# Nanobody variants against sex-regulated protein janus-B

The target was sex-regulated protein janus-B from Rhabditida.

Target sequence: MSLRNVPDVDIDPEGVFKYIMIKVTAKQTSEEKMIVRGYKHCKWHKNIFKQTEKEIGASFSLKCVGGGRIMHEPQKKSLFVYGYSQRYGPAKHEQTVNLLQKKYPEYKITYSYEGY

Starting nanobody, numbered sequentially along the chain: EVKLVESGGGLVQPGGSLRLSCAASGFISSIDATGWYRQTPGKQRDLVADIFIFGYKSYGDSVKGRFTISRDNTKNTVYLQMNSLKPEDTAVYYCAAELIYSDEQDYWGQGTQVTVSS

Modelled complex:
Amino acid sequence: MSLRNVPDVDIDPEGVFKYIMIKVTAKQTSEEKMIVRGYKHCKWHKNIFKQTEKEIGASFSLKCVGGGRIMHEPQKKSLFVYGYSQRYGPAKHEQTVNLLQKKYPEYKITYSYEGY
Amino acid sequence: EVKLVESGGGLVQPGGSLRLSCAASGFISSIDATGWYRQTPGKQRDLVADIFIFGYKSYGDSVKGRFTISRDNTKNTVYLQMNSLKPEDTAVYYCAAELIYSDEQDYWGQGTQVTVSS
Repeated sequence: MSLRNVPDVDIDPEGVFKYIMIKVTAKQTSEEKMIVRGYKHCKWHKNIFKQTEKEIGASFSLKCVGGGRIMHEPQKKSLFVYGYSQRYGPAKHEQTVNLLQKKYPEYKITYSYEGY
Repeated sequence: EVKLVESGGGLVQPGGSLRLSCAASGFISSIDATGWYRQTPGKQRDLVADIFIFGYKSYGDSVKGRFTISRDNTKNTVYLQMNSLKPEDTAVYYCAAELIYSDEQDYWGQGTQVTVSS
């Protein structure tokens, strides 16, 4: 499985849910990229990390570089990135927004570091 | 740190209404979500409704259109207005809160009984 086949963004289609930013490194080539993962069914940020490790397999090394929450409102074509992970620290939400904008080019995507 | 106190439960006839209140105290400035859950004996707690700090609301399928969640920030209180009550709404109702950064712990009230019976 090549690094290009790992999706850059995989998030739930609607709701408020936790998300993490992950640095994925291909063990054979040392090539790396940042990915976004977020799911309502993952109660805690660590659950997202564990699920992602299982899905993309042993050819890759993963490091969580921070987390937060996403509010995804598809009827409004909006995404709002906020909060942080107590376990992994804050993600750089600007980077998250840049990745999300590529998948959702018609959306209004904003972020906030408030609430800490 | 965060204390939740439910009130407003009781006995009501089918078709009636109740309003539950969840008053929060302590270090409440970091609450992201406050919600109502319900539990019948031998079953898991089910989400009834929740409300997030930035205004997003969601409802369980069985209560949508009948129940309304709302928040009064001046009283630090979340309300559940329950209309058109049915016998299957009989349960203990719990208030729960999740902090914006929490990865390990939610806060729960002790619960309030709602009984819908003729």

All structures and binding outcomes here were computed, not measured.

## CDR3 around target K18 and R69

Owing to S102A, the complex was predicted to strengthen. Binder S102 had made a backbone hydrogen bond to target K18, whereas alanine only grazed target K18, W44, H45, R69 and Q86. The serine hydroxyl appeared dispensable, although these contacts did not explain the gain. This variant became the working design.

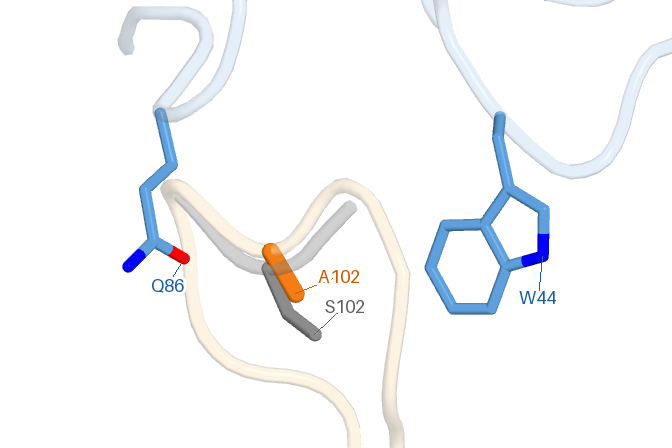
S102A beside target W44 and Q86, with the old side chain in gray, the new one in orange and target residues in blue. In every panel, a dashed line is a polar contact in that particular model; the text goes by what most predictions agree on, which may be fewer bonds.

With E98W, the binder was expected to bind far less strongly. Binder E98 had formed salt bridges with target K18, K43 and R69, and the tryptophan variant could not be placed reliably. A bulky, neutral ring was probably a poor substitute for a carboxylate amid these positive charges. E98 was kept.

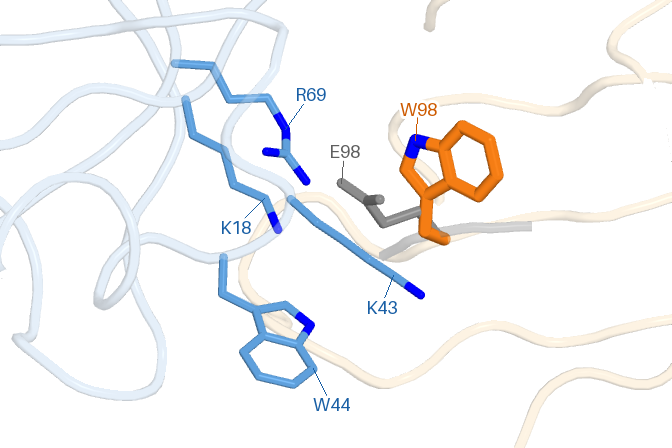
E98W among target K18, K43, W44 and R69.

The I100F design was a weaker predicted hit than the working design. Binder I100 had rested against target Y82 and G83. Phenylalanine kept the backbone hydrogen bond to target R69 and the G83 contact, but exchanged Y82 for Y84, G115 and Y116, while binder E98 lost its bridge to target K43. The ring apparently fitted less well than the branched chain, so I100 stayed.

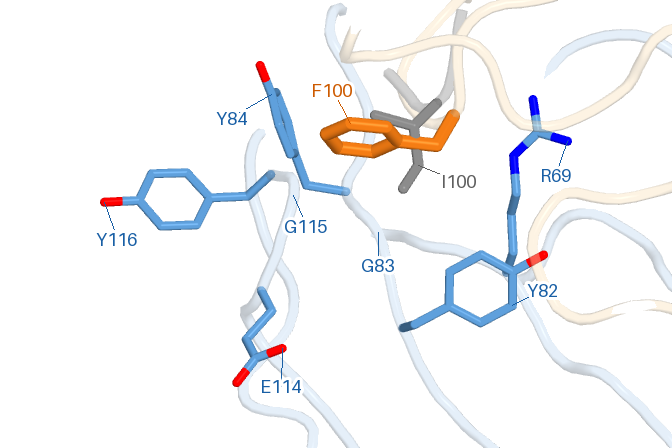
I100F with target R69, Y82, G83, Y84, G115 and Y116.

Between the working design and the I100W variant, the better predicted binder was the working design, by a wide margin. Isoleucine's contacts with target R69, Y82 and G83 gave way to an uncertain pose, and the mutation was dropped. The decline from phenylalanine to tryptophan suggested limited room here.

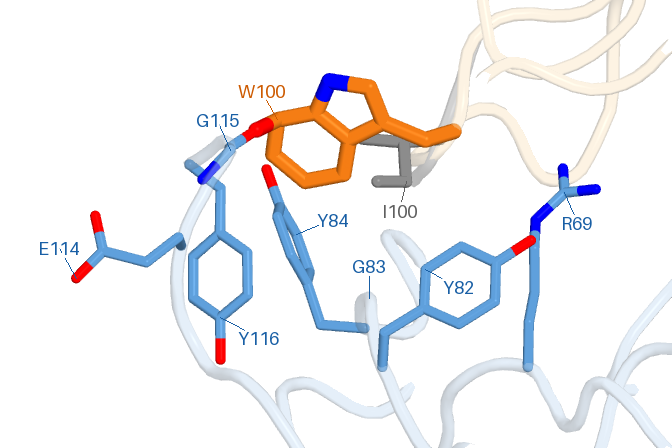
I100W near target R69, Y82, G83 and Y84.

## The flanks near target G115 and K43

With S30Q in CDR1, the modelled complex held about as well as before. Binder S30 had no lasting contact, and the longer glutamine only brushed target G115 and Y116, probably too lightly to matter. The working design retained S30.

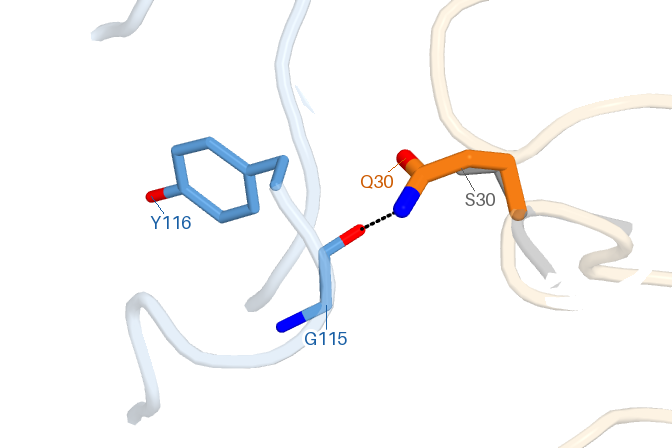
S30Q beside target G115 and Y116.

Once given D106G, the binder was predicted to bind much less strongly. Glycine removed the salt bridge from this CDR3 position to target K43. The bridges from binder E98 to target K43 and from binder E104 to target R87 also vanished, so a looser loop may have compounded the lost charge. The mutation was discarded.

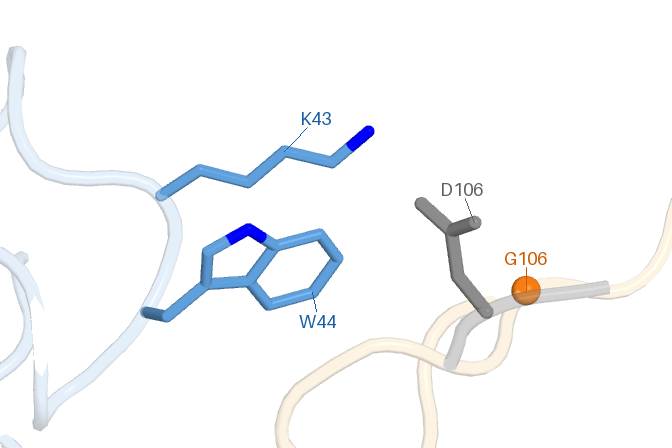
D106G beside target K43 and W44.

The design with I53R/E104D/D106E was a stronger predicted hit than the working design. Binder I53 had made no steady contact, and arginine just reached target G115. Binder D104 gave up the glutamate's bridge to target R87, only skimming R87 and W44. Binder E106 preserved the bridge to target K43, although binder E98 lost its own. The contacts offered no clear reason for the gain, and no single mutation could be credited. All three were carried forward.

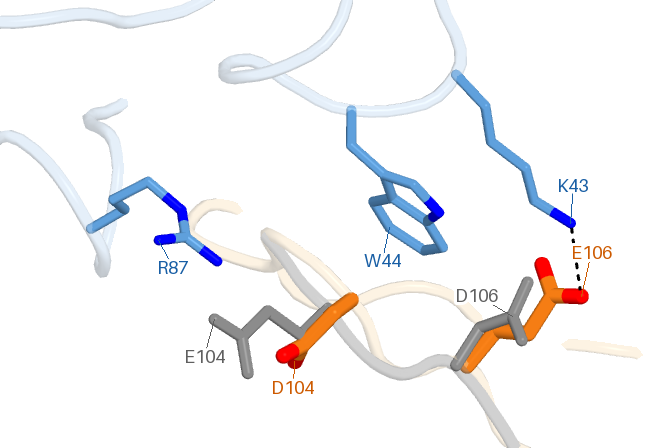
D106E and E104D with target K43, W44 and R87.

## CDR1 and CDR2 around target V16 and Y82

Of the working design and the Y56D variant, the predictions strongly favored the working design. Binder Y56, in CDR2, had lain across target G15, V16, M71 and E73, and no dependable pose emerged with aspartate. The mutation probably removed a broad packing surface while bringing a negative charge near target E73. Y56 was retained.

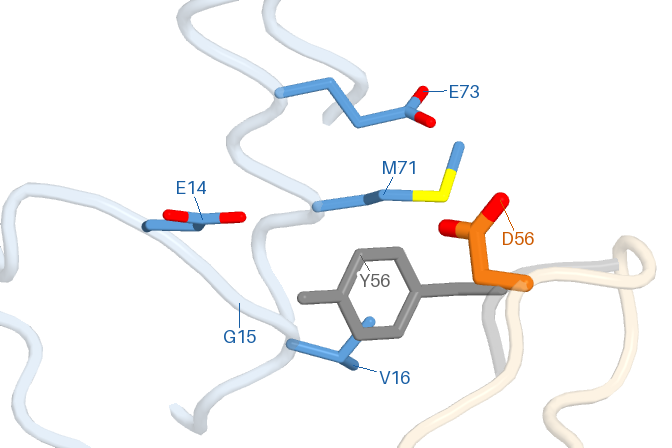
Y56D laid onto the earlier design's pose, with target E14, G15, V16, M71 and E73.

Owing to D32G, the computed complex weakened sharply. Binder D32, in CDR1, had sat against target R69 and Y82, forming a salt bridge with the arginine and a hydrogen bond with the tyrosine. The glycine variant had no trustworthy pose, plausibly because no side chain remained to serve either partner. D32 stayed.

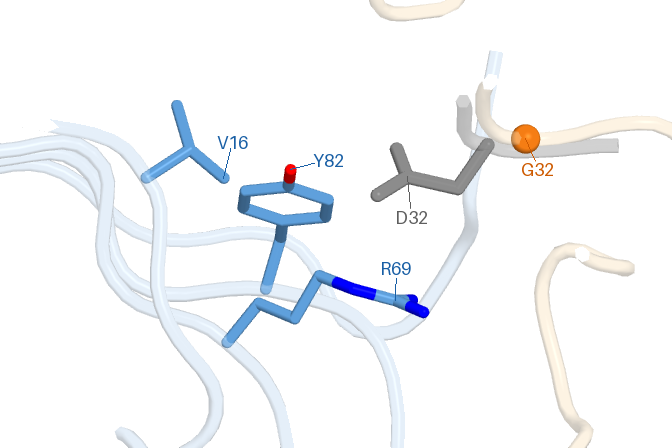
D32G with target V16, R69 and Y82.

## The target's Y84–R87 loop and the V16 patch

When edited by D103S, the binder was expected to bind far more weakly. Binder D103, in CDR3, had nestled among target H45, S85, Q86 and R87, hydrogen bonding to the backbone of H45, Q86 and R87 and to the side chains of H45 and S85. Serine left the pose unresolved. Being short and neutral, it probably could not sustain this network, and it was not adopted.

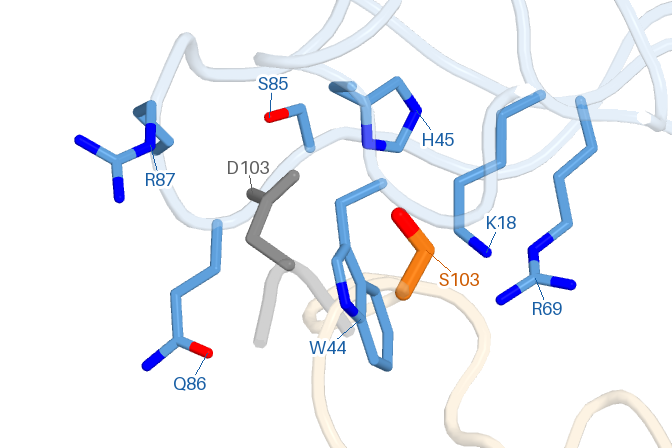
D103S laid onto the earlier design's pose, with target H45, S85, Q86 and R87.

The F52Y/I100A/A102D design was a much weaker predicted hit than the working design. Binder Y52 kept phenylalanine's contact with target V16 and added a hydrogen bond to target K40. Binder A100 lost isoleucine's backbone bond to target R69 and its packing against Y82, G83 and G115, meeting Y116 instead. Binder D102, like alanine, made only glancing contacts.

Nearby, binder D103 gained a salt bridge to target K18 but lost its bond to the Q86 backbone and its packing against S85 and R87. CDR3 may have shifted, though the cause could not be assigned to one mutation. None was kept.

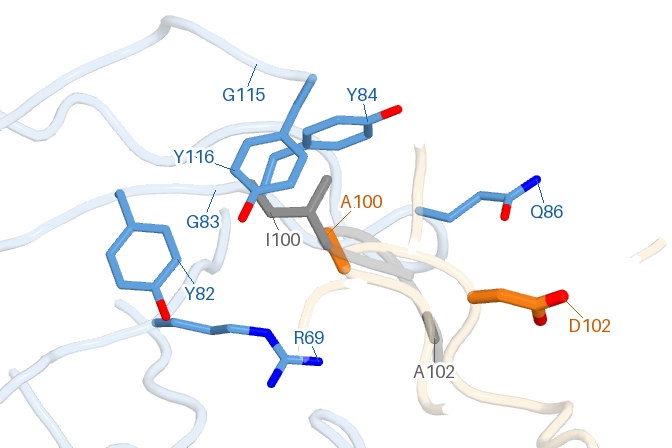
I100A and A102D with target R69, Y82, G83, Q86, G115 and Y116.

Between the working design and the F52L variant, the working design was by far the better predicted binder. Binder F52 had leaned on target V16, whereas the leucine variant could not be positioned with confidence. Leucine is also hydrophobic, so the ring's shape or reach seemed to matter. F52 remained.

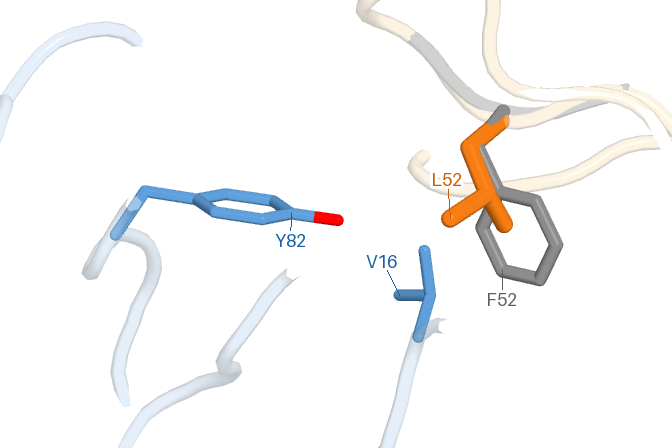
F52L laid onto the earlier design's pose, beside target V16 and Y82.

With Y101I, the modelled complex weakened greatly. Binder Y101 had packed against target Y84 and Q86 and shared a backbone-to-backbone hydrogen bond with Q86. Isoleucine kept only the Y84 contact, and binder D103 no longer packed against target S85. A shorter side chain that branches near the backbone may have disturbed the pairing of the loops, and Y101 was kept.

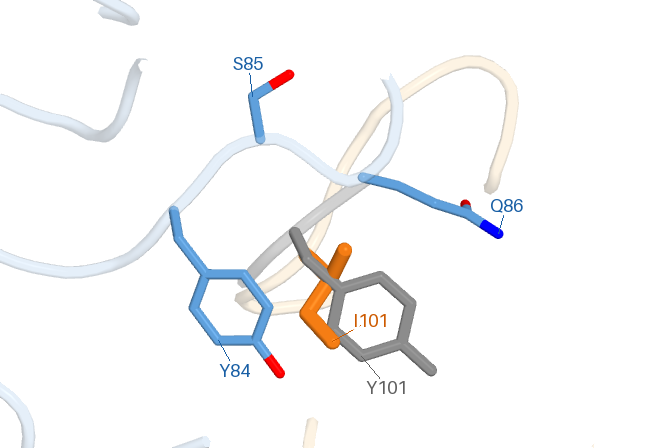
Y101I against target Y84, S85 and Q86.

Carrying D103Q, the binder was predicted to bind far less strongly. Aspartate's network with target H45, S85, Q86 and R87 again gave way to an unreliable pose. Since both a shorter and a longer neutral polar residue fared badly, the site seemed to need aspartate's charge, its length, or both. D103 stayed.

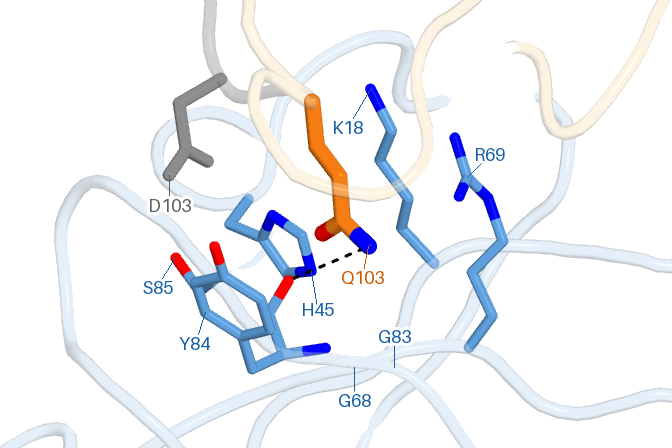
D103Q among target K18, H45, R69, Y84 and S85.

## CDR3 beside target W44 and R69

The Q105H design was a stronger predicted hit than the working design. Glutamine and histidine alike made only slight contact with target W44. An imidazole might suit the neighboring indole or help shape CDR3, but the contacts did not account for the improvement. Q105H joined the working design.

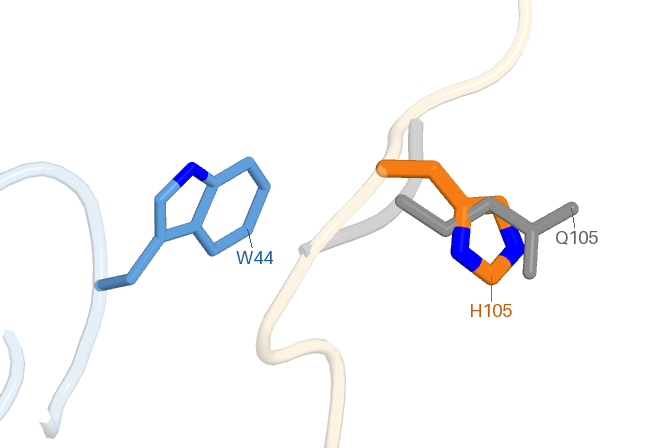
Q105H beside target W44.

Of the working design and the L99Y variant, the working design was expected to bind much better. The backbone hydrogen bond from binder position 99 moved from target R69 to Q86. Binder D32 lost its hold on target R69 and Y82 and met Y116 instead, while binder D50 gained a salt bridge to target K40. Such scattered changes suggested that the larger residue had altered how the whole nanobody sat. L99 was retained.

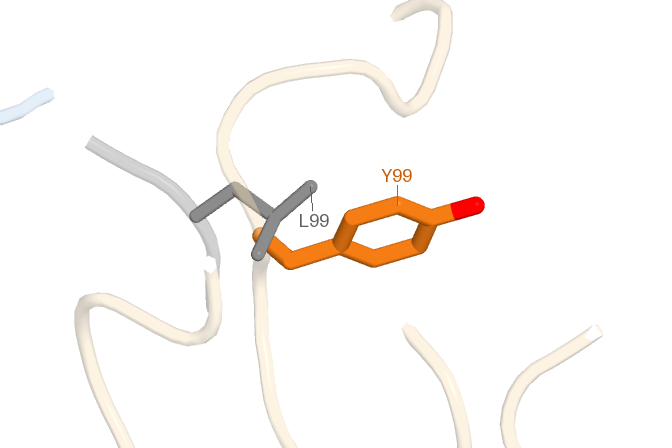
L99Y, with no target residue close enough to be drawn.

Owing to L99Q/A102S/D104V, the complex was predicted to weaken markedly. Binder Q99 kept the backbone bond to target R69, and binder S102 added one where alanine had made only light contact. Binder V104 pressed against target W44, which aspartate had merely grazed. Binder D103 also gained packing against W44 but lost its hydrogen bond and packing with target S85, and binder E98 lost its W44 contact. Disturbing binder D103 may have outweighed the additions, though the mutations' effects could not be separated. The set was dropped.

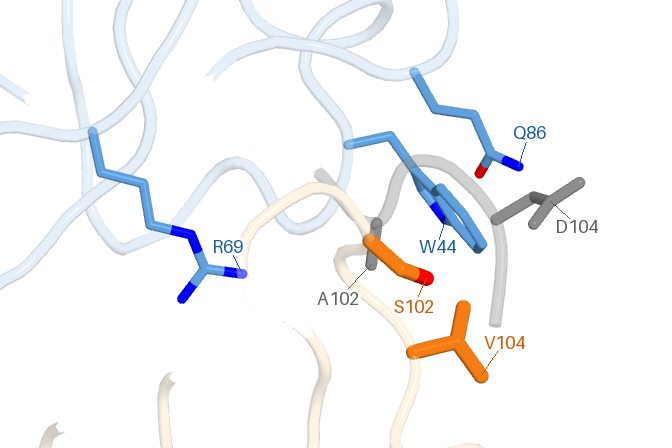
A102S and D104V with target W44, R69 and Q86.

## The whole interface

The best design in the series carried I53R/S102A/E104D/Q105H/D106E. It was predicted to bind far better than the starting nanobody, and its interface was modelled with confidence.

Final sequence: EVKLVESGGGLVQPGGSLRLSCAASGFISSIDATGWYRQTPGKQRDLVADIFRFGYKSYGDSVKGRFTISRDNTKNTVYLQMNSLKPEDTAVYYCAAELIYADDHEYWGQGTQVTVSS

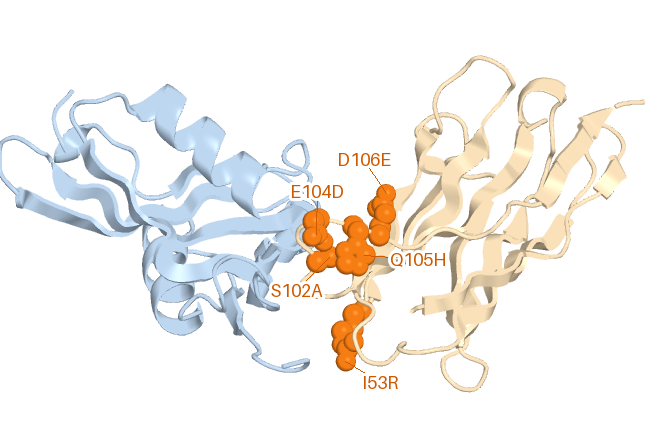
The final complex, with the target in pale blue, the binder in pale orange and the side chains that differ from the start as orange spheres.

The predictions favored acidic binder residues facing the target's positive charges: D32 at target R69, E98 among target K18, K43 and R69, and aspartate or glutamate at binder position 106 for target K43. They also favored aspartate at binder position 103, hydrogen bonded to target H45 and the S85–R87 stretch.

Around these polar anchors, they favored aromatic packing, with binder F52 on target V16, binder Y56 across target G15, V16, M71 and E73, and binder Y101 on target Y84 and Q86. Binder F54 lay against target F80 and Y82 but was never varied. Medium-sized aliphatic residues were preferred at binder positions 99 and 100, whose backbones bonded to target R69, while alanine at 102 and histidine at 105 helped despite making little contact.

The predictions disfavored neutralizing the acidic anchors, replacing the tested aromatic rings with smaller side chains, and putting large rings at binder positions 99 or 100. New contacts did not compensate in designs that disturbed the networks of binder D32 or D103.